Q: The target is an ANTAR domain-containing protein from Streptomyces, or possibly one domain of it, and the binder is an antibody Fv.

Target sequence: MQSPAPRSRFTELSTATVHPGLAEAEHSRLSHVLAARSTLRMAEGALMVLGPMPLDDAARCLVGLSRMLTMHAHVVAEHVLDLVQGKPVPAHVGDALQAVLSQYRT

Starting binder: VH: EVQLVQSGAEVKKPGESLKISCKGSGYTFTDYPIGWVRQMPGKGLEWMGIINPEYDLTRYSPSFQGQVTISADKSISTAYLQWSSLKASDTAMYYCARLSQEGGALGALDYWGQGTLVTVSS VL: QSVLTQPPSVSGAPGQRVTISCTGSSSNIGGGLSVHWYQQLPGTAPKLLIYGNNKRPSGVPDRFSGSKSGTSASLAITGLQSEDEADYYCQSVDIIEVILVFGGGTKLTVL

The two are predicted to dock like this:
């Protein structure tokens, strides 16, 4: 449906073309949900490598981080992806991640 | 200067509703979660729950889940703690406190309100 | 009963050193989670005294220090002064329950 011009990320998906009116609002909502799920999957993959840990543990890790930081899981996932790409993350997010990863490494 | 200013003391009867407030100033309110802490007379500190005003997300201690409602109005930098039906056992001091976002401070409450004394008696 | 265990009281004379213990479990202090300490002077709100096990916020004198080992933490106060008479609380995060957990508090009396 949406013709993503440049690299597809959350902001690109939030501008997807839709039928005007109610359809536009519904499509925007769906695009955000799909982008959030994609980010969660990529972050799970990153955590599987970082632990190392199985997929079920990676999913629980994201839920645990979301609860610890009081953030949506997809926001936590974006921080995890920023971290593995060498981009800055908030210090408290890094602290929480280190604490949770320590649970899976021993 | 970071400040958390709470609403004044309350004297209530069992069964009445109550909403107390905590106004943050001197910082960007949505950057920091606000926690609520109960201190019963002569007792220690108990974590009740927390709200992140950026996402309007709340979490409650299991002991307080379903007993209180935590909310915020970010347009006026204010967090709230509320009871639909007070009990005498709700008599306590209630503090709001800001969750630190500083490195190495995971889980620390760096600034506290002055407290709101709630007295519930017939 | 509090999740973190502190002695109910400690005492010391002016100028002396006192320590306050805080014992947790593998799901909090023993799991690598930091310990924070609060001072509550009589009739006042708690104030952050030590964070990250051993770091002092601005304005806290260096005679207050913290340490952590295994499942336990300790707050040390040297050069004890009468204004140090207060309740002291340790606090951490429980990684399994994902909650903030406090100690029961320790009343420090300056003799």
């Amino acid at each position: 449906m949406q013709s993503p011009a440049p690299r597809s990320r959350f902001t690109e998906l939030s501008t997807a073309t839709v039928h005007p009116g109610l359809a536009e609002a519904e499509h925007s909502r769906l695009s955000h949900v799909l982008a959030a799920r994609s980010t969660l999957r990529m972050a799970e993959g990153a955590l599987m490598v970082l632990g190392p840990m199985p997929l079920d543990d990676a999913a629980r890790c994201l839920v645990g981080l979301s609860r610890m930081l009081t953030m949506h899981a997809h926001v936590v996932a974006e921080h995890v992806l920023d971290l593995v790409q060498g981009k800055p993350v908030p210090a408290h997010v890094g602290d929480a991640l280190q604490a949770v990863l320590s649970q899976y490494r021993t | 200067e970071v400040q958390l200013v709470q609403s004044g003391a309350e004297v209530k009867k069992p069964g009445e509703s109550l909403k107390i407030s905590c106004k943050g100033s001197g910082y960007t309110f949505t950057d920091y979660p606000i926690g609520w802490v109960r201190q019963m007379p002569g007792k220690g500190l108990e974590w009740m729950g927390i709200i992140n005003p950026e996402y309007d997300l709340t979490r409650y201690s299991p002991s307080f889940q379903g007993q209180v409602t935590i909310s915020a109005d970010k347009s006026i930098s204010t967090a709230y703690l509320q009871w639909s039906s007070l009990k005498a056992s709700d008599t306590a001091m209630y503090y709001c406190a800001r969750l630190s976002q500083e490195g190495g401070a995971l889980g620390a409450l760096d600034y506290w309100g002055q407290g709101t004394l709630v007295t519930v008696s017939s | 009963q509090s999740v973190l265990t502190q002695p109910p009281s400690v005492s010391g004379a002016p100028g002396q050193r006192v320590t306050i213990s805080c014992t947790g479990s593998s799901s909090n202090i023993g799991g690598g989670l930091s310990v924070h300490w609060y001072q509550q002077l009589p009739g006042t709100a708690p104030k952050l005294l030590i964070y990250g096990n051993n770091k002092r916020p601005s304005g806290v004198p260096d005679r207050f220090s913290g340490s952590k080992s295994g499942t336990s933490a300790s707050l040390a106060i040297t050069g004890l002064q009468s204004e140090d008479e207060a309740d002291y609380y340790c606090q951490s995060v429980d990684i399994i329950e994902v909650i903030l957990v406090f100690g029961g508090g320790t009343k420090l009396t300056v003799l």

Where do they meet?

A: The site takes in helical target residues around Arg67 and Met68, the loop from Thr70 to His72, nearby Val75, and a helical stretch from Ala91 to Gln103. Every structure and effect described here is a computed prediction, with no binding measurements behind it. Numbering runs sequentially along each chain, without an antibody numbering scheme.

At the start, heavy-chain CDR-H2 covers the target loop, while CDR-H3 reaches His92, Asp95, Ala96 and Met68. The light chain adds nonpolar side chains around target Arg67, Met68 and Ala99.

Q: The first round changes heavy-chain Gln101 to Pro. What happens?

A: The predicted effect is negative, so the starting design stays. In CDR-H3, the glutamine lies against target His92 and hydrogen-bonds to it, whereas proline only grazes Ala91 and His92. Both the reduced contact and proline's constraint on the backbone could contribute.

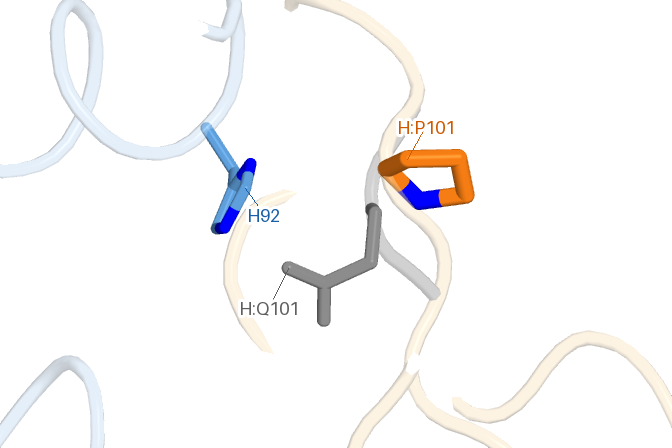
Heavy-chain Gln101 to Pro beside target His92, with the old side chain gray, the new one orange and the target blue. Dashes in these pictures mark polar contacts in a single prediction; only those that persist from model to model count as bonds in the text.

Q: What about light-chain Leu100 to Gly?

A: It ranks higher and becomes the best design so far. Neither residue at this CDR-L3 position holds a consistent contact with the target. Elsewhere, heavy-chain Ile50 now meets target Thr70 and light-chain Val93 meets target Met68, so removing bulk may let neighbouring residues settle closer.

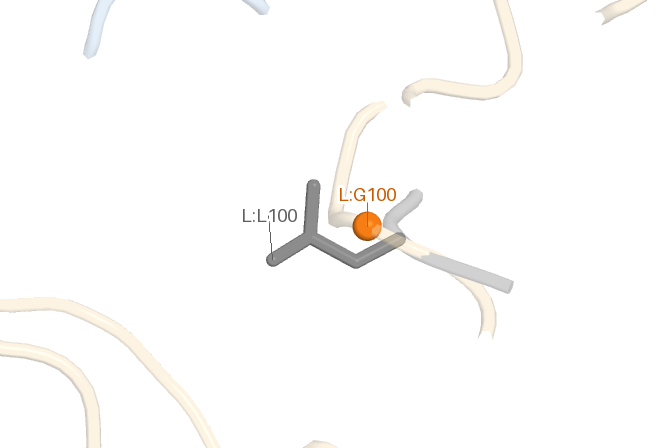
Light-chain Leu100 to Gly, with no target residue near enough to draw.

Q: With that glycine in place, how does heavy-chain Leu57 to Pro fare?

A: It ranks far lower and is dropped. This CDR-H2 leucine spans target Thr70, Met71 and His72. Proline misses Met71, and heavy-chain Tyr55 loses that methionine too, suggesting a disturbance that spreads along the binder loop.

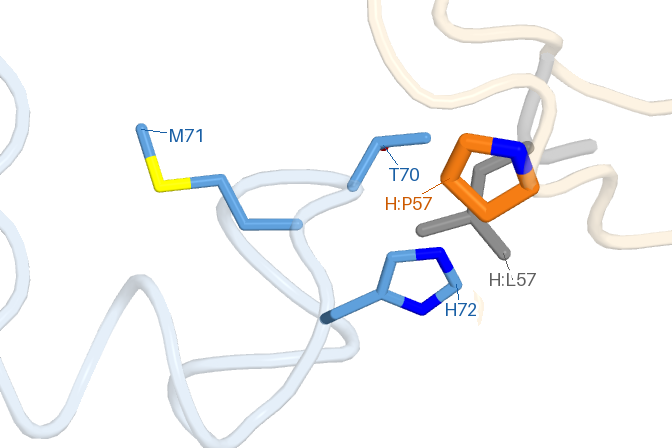
Heavy-chain Leu57 to Pro beside target Thr70, Met71 and His72.

Q: And heavy-chain Leu57 to Ala?

A: The predicted effect is negative, and leucine stays. Alanine reaches only target Thr70, apparently being too short to cover Met71 and His72. Heavy-chain Tyr55 gains a hydrogen bond from its backbone to target His72, which does not seem to make up the difference.

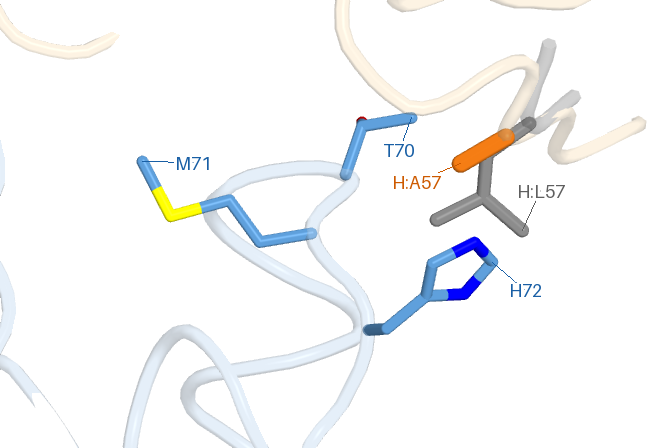
Heavy-chain Leu57 to Ala with target Thr70, Met71 and His72.

Q: The next round takes heavy-chain Gln101 to Thr. How does it compare?

A: The ranking is about level, and the edit is not kept. Threonine stays against target His92 without the glutamine's hydrogen bond, which suggests that this bond is dispensable here.

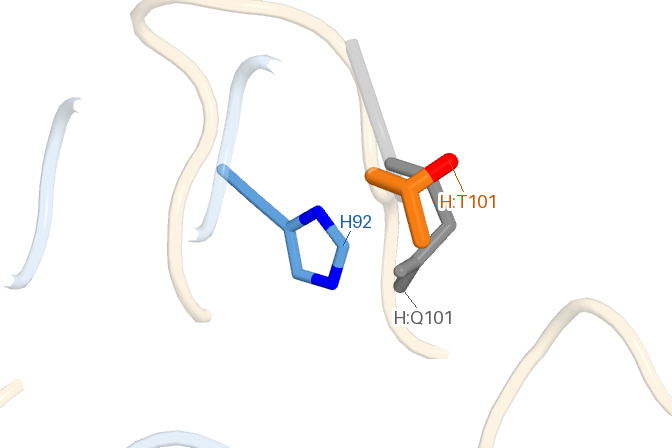
Heavy-chain Gln101 to Thr next to target His92.

Q: What does heavy-chain Gly104 to Arg do?

A: The predicted effect is roughly neutral, so glycine remains. This CDR-H3 position hydrogen-bonds to target Asp95 through its backbone, and arginine does likewise. Although the charges are opposite, no salt bridge appears.

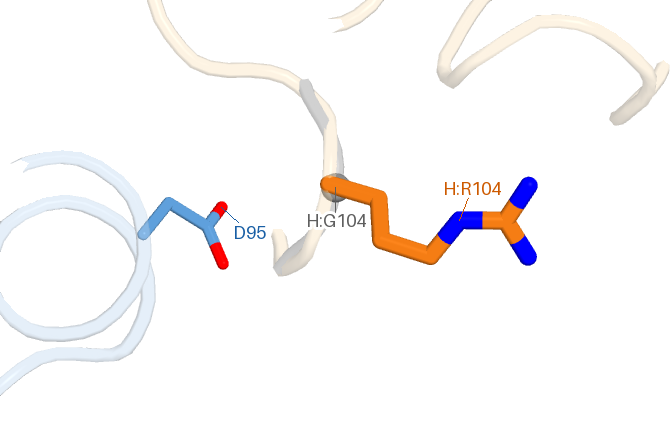
Heavy-chain Gly104 to Arg beside target Asp95.

Q: How about light-chain Val98 to Leu?

A: It ranks about the same and is set aside. In the best design so far, this CDR-L3 valine rests against target Arg67. The longer leucine also reaches Gly64, with no evident benefit.

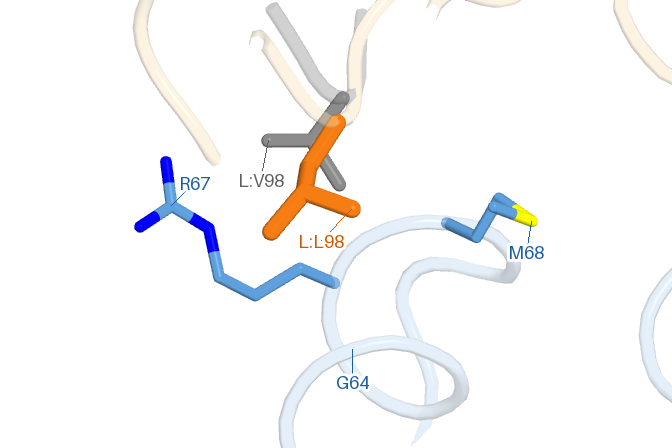
Light-chain Val98 to Leu with target Gly64, Arg67 and Met68.

Q: What follows from heavy-chain Leu57 to Asp?

A: The predicted effect is strongly negative, and leucine is retained. Aspartate still touches target Thr70 and His72, but both it and heavy-chain Tyr55 are out of contact with Met71. Heavy-chain Arg59 also parts from target Arg67. A short, charged group that prefers water is probably a poor partner for the nonpolar methionine.

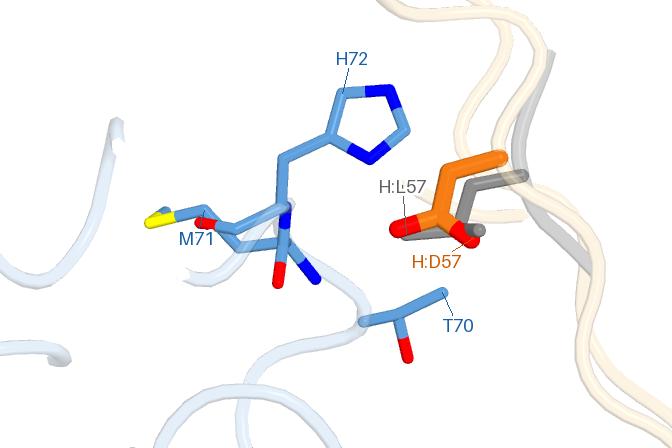
Heavy-chain Leu57 to Asp beside target Thr70, Met71 and His72.

Q: Heavy-chain Gln101 to Pro comes up again, now alongside light-chain Gly100. What is the result?

A: This time it ranks far lower, and it is discarded. Proline touches target His92 but cannot keep the hydrogen bond. Heavy-chain Gly104 also loses its backbone bond to target Asp95, heavy-chain Ala105 replaces Leu106 against target Ala96, and light-chain Val93 leaves target Met68. That pattern suggests proline reshapes CDR-H3.

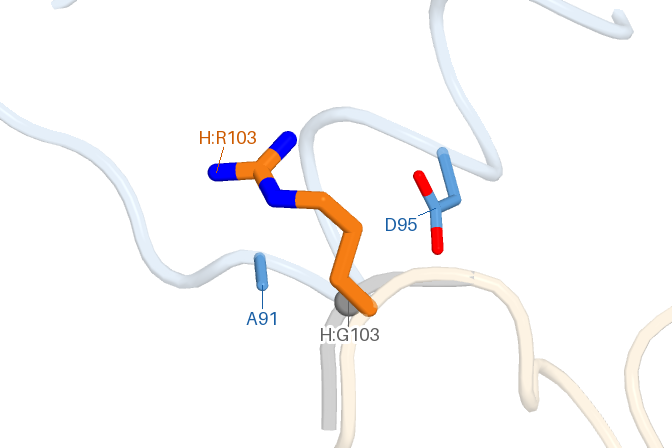
Heavy-chain Gly103 to Arg beside target Ala91 and Asp95.

Q: One round comes just before that repeated proline edit, on the same design: heavy-chain Gly103 to Arg. How do the two compare?

A: The arginine edit ranks about level with the best design so far and is not kept. Glycine only brushes target Ala91 and Asp95, while arginine makes fuller contact with Ala91, to no apparent advantage. CDR-H3 thus seems to tolerate added bulk at position 103 much more readily than proline at position 101.

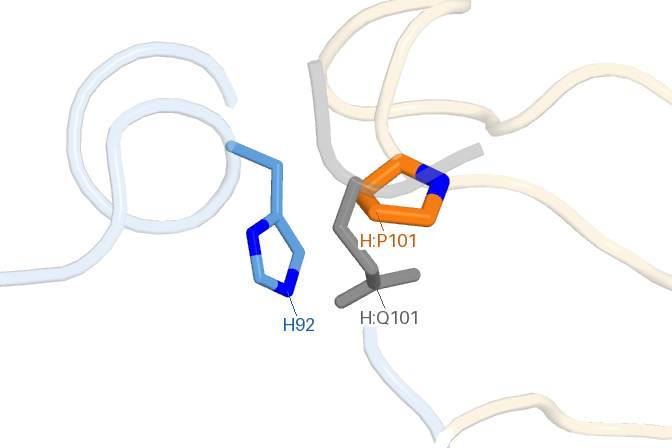
Heavy-chain Gln101 to Pro next to target His92.

Q: What happens with heavy-chain Tyr55 to Leu?

A: The design ranks far lower, so tyrosine stays. Its broad ring in CDR-H2 lies across target Met71, His72 and Val75, while leucine retains only His72. Being hydrophobic is apparently not enough without the reach to cover this patch.

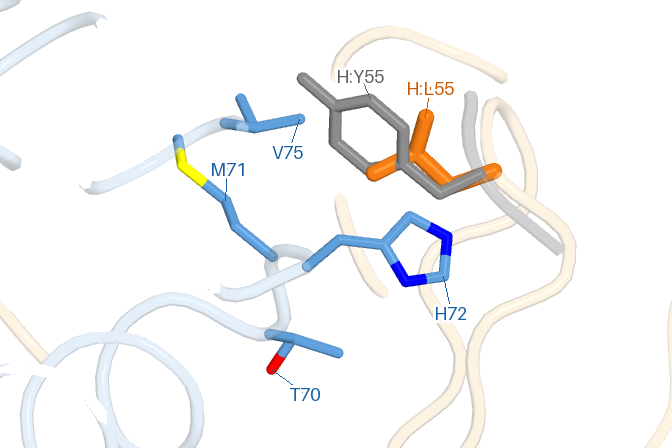
Heavy-chain Tyr55 to Leu with target Thr70, Met71, His72 and Val75.

Q: And light-chain Val98 to Ala?

A: The predicted effect is positive, and the edit is carried forward. Alanine touches target Met68 as well as Arg67, where valine met only Arg67. The backbone of light-chain Glu97 gains a hydrogen bond to target Arg67, though light-chain Val93 loses Met68. Since leucine brought no gain, a smaller side chain may help by letting CDR-L3 sit closer to the helix.

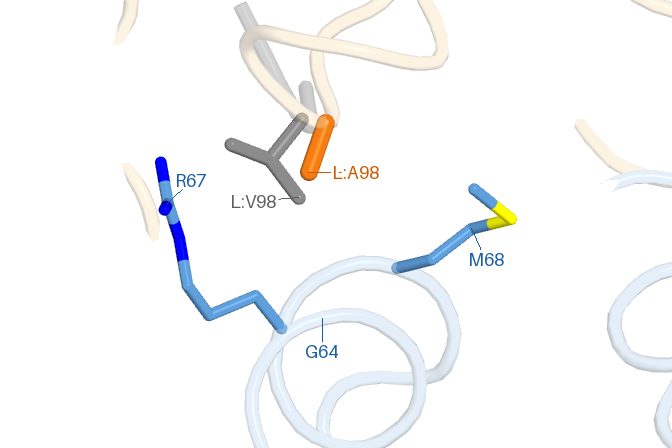
Light-chain Val98 to Ala beside target Gly64, Arg67 and Met68.

Q: From there, how does heavy-chain Leu99 to Pro turn out?

A: It ranks higher and is now the best design so far. Neither residue makes a lasting target contact, and the bond between light-chain Glu97 and target Arg67 disappears, so the contacts do not explain the gain. Proline might steady a useful CDR-H3 shape, but that is conjecture.

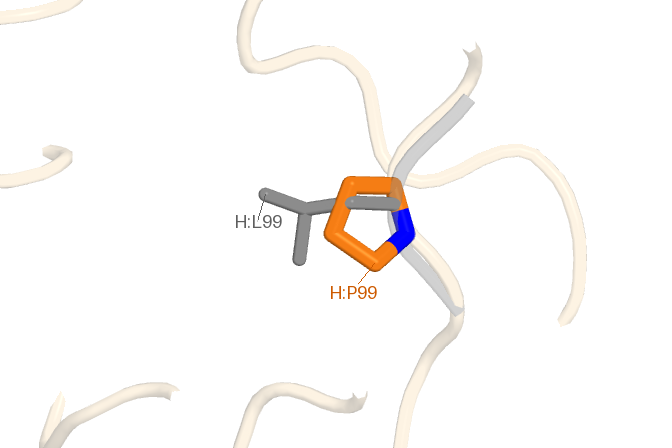
Heavy-chain Leu99 to Pro, with no target residue close enough to show.

Q: What is the effect of heavy-chain Gly104 to His?

A: The ranking hardly moves, and glycine is kept. The backbone bond to target Asp95 survives, as it did with arginine, so the side chain seems to matter little. A hydrogen bond from the backbone of light-chain Gly31 to target Gln103 is lost without clear cost.

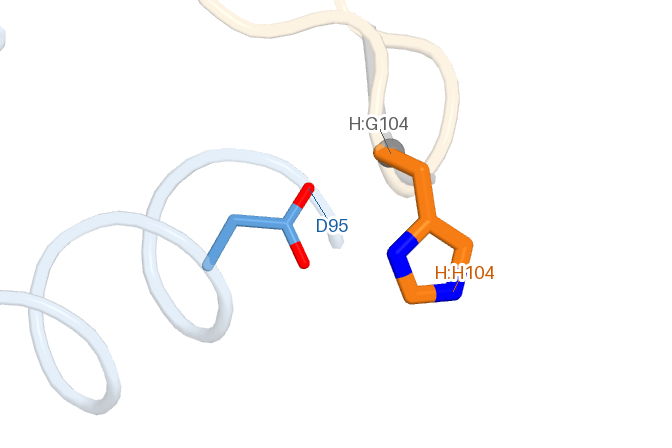
Heavy-chain Gly104 to His next to target Asp95.

Q: This round changes heavy-chain Asn52 to Thr. Where does it rank?

A: Lower, so asparagine remains. Both residues hydrogen-bond from CDR-H2 to the backbone of target Thr70, but only asparagine also nestles against that residue. Heavy-chain Tyr55 loses target Val75, and heavy-chain Gln101 loses its bond to His92.

There are gains too: heavy-chain Ile50 meets target Thr70, heavy-chain Arg59 bonds to the Arg67 backbone, and light-chain Leu33 meets Met68. The branched threonine may shift the interface into a less favorable fit overall.

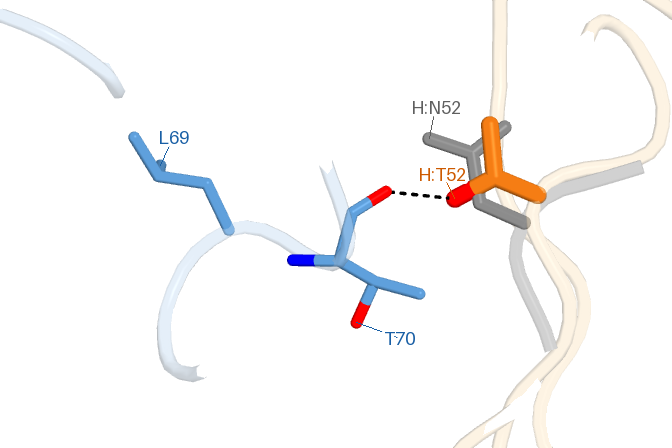
Heavy-chain Asn52 to Thr beside target Leu69 and Thr70.

Q: What about heavy-chain Gln101 to Ser?

A: The predicted effect is negative, and the edit is dropped. Serine touches target His92 without hydrogen-bonding to it, and light-chain Gly31 loses its bond to target Gln103. Threonine gave up the His92 bond harmlessly, so serine's smaller size may be the issue, although the two were tried in different backgrounds.

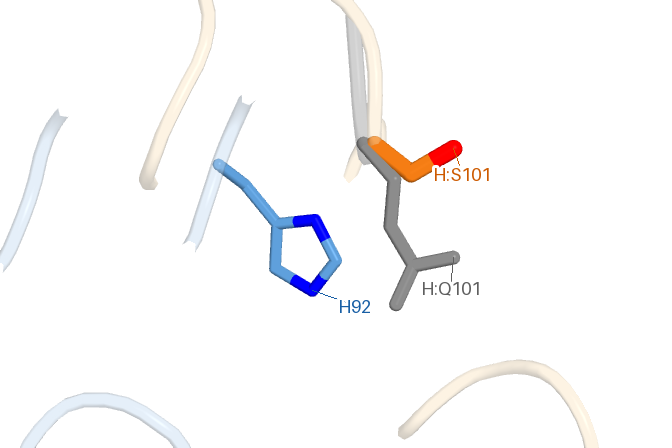
Heavy-chain Gln101 to Ser with target His92.

Q: How does heavy-chain Tyr55 to Gln do?

A: It ranks about equally and is not adopted. Glutamine preserves the contacts with target Met71, His72 and Val75 and adds hydrogen bonding with His72, involving the backbone of each residue. Heavy-chain Arg59 and light-chain Glu97 gain bonds to target Arg67, while the bonds to target His92 and Gln103 go, as does light-chain Leu33's contact with Asp95. Set beside the leucine result, this suggests that covering the patch matters more than having an aromatic ring.

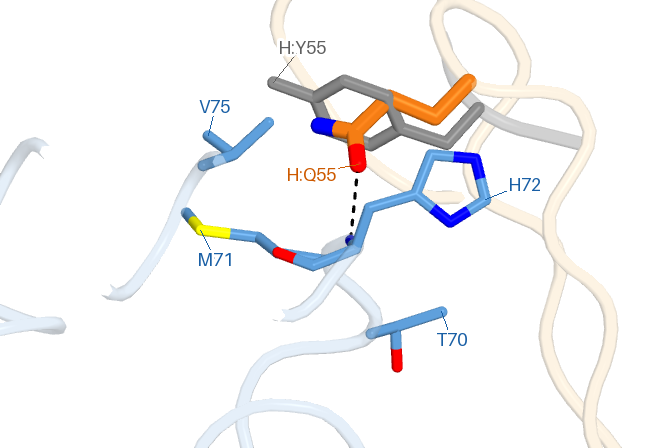
Heavy-chain Tyr55 to Gln beside target Thr70, Met71, His72 and Val75.

Q: And heavy-chain Leu57 to Ile?

A: The predicted effect is about neutral, and leucine stays. Isoleucine is similarly sized and nonpolar, and it spans the same target residues, Thr70, Met71 and His72. Proline, alanine and aspartate all lost Met71, which points to that contact as important.

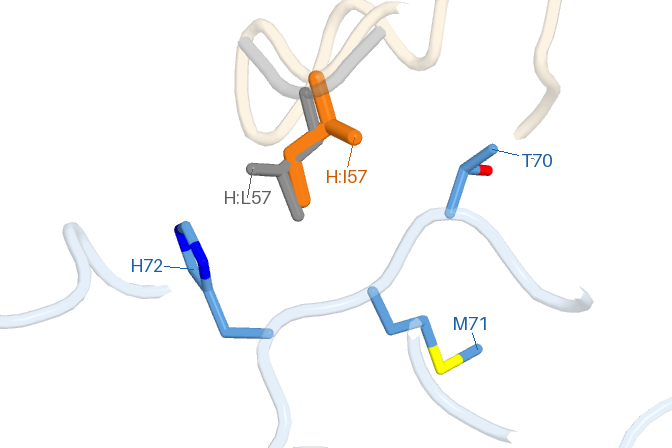
Heavy-chain Leu57 to Ile with target Thr70, Met71 and His72.

Q: Which design is best overall?

A: The one combining light-chain Leu100 to Gly, light-chain Val98 to Ala and heavy-chain Leu99 to Pro. It ranks far higher than the start, and its interface is predicted with confidence.

Final binder: VH: EVQLVQSGAEVKKPGESLKISCKGSGYTFTDYPIGWVRQMPGKGLEWMGIINPEYDLTRYSPSFQGQVTISADKSISTAYLQWSSLKASDTAMYYCARPSQEGGALGALDYWGQGTLVTVSS VL: QSVLTQPPSVSGAPGQRVTISCTGSSSNIGGGLSVHWYQQLPGTAPKLLIYGNNKRPSGVPDRFSGSKSGTSASLAITGLQSEDEADYYCQSVDIIEAIGVFGGGTKLTVL

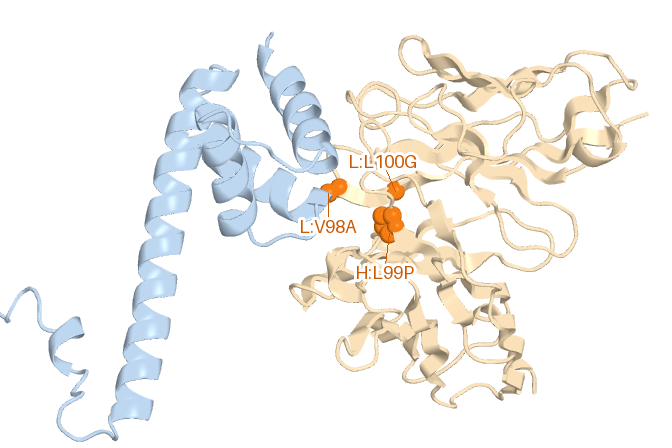
The whole final complex, with the target pale blue, the binder pale orange and side chains that differ from the start as orange spheres.

Q: So what does this target want from a binder?

A: The predictions favor close coverage of the target loop from Thr70 to His72. That means asparagine at heavy-chain 52, tyrosine or glutamine at heavy-chain 55 to reach target Met71 and Val75, and nonpolar leucine or isoleucine at heavy-chain 57.

Along the helices, they favor glutamine or threonine at heavy-chain 101 against target His92. Heavy-chain 104 bonds to target Asp95 through its backbone and tolerates larger side chains, as does position 103. Heavy-chain Leu106 and light-chain Ile95 supply nonpolar contact with target Met68, though neither was varied. Small residues are preferred at light-chain 98 and 100, and proline at heavy-chain 99, the latter two positions apparently acting indirectly.

In the heavy chain, the predictions argue against proline, alanine or aspartate at 57, leucine at 55, threonine at 52, and proline or serine at 101.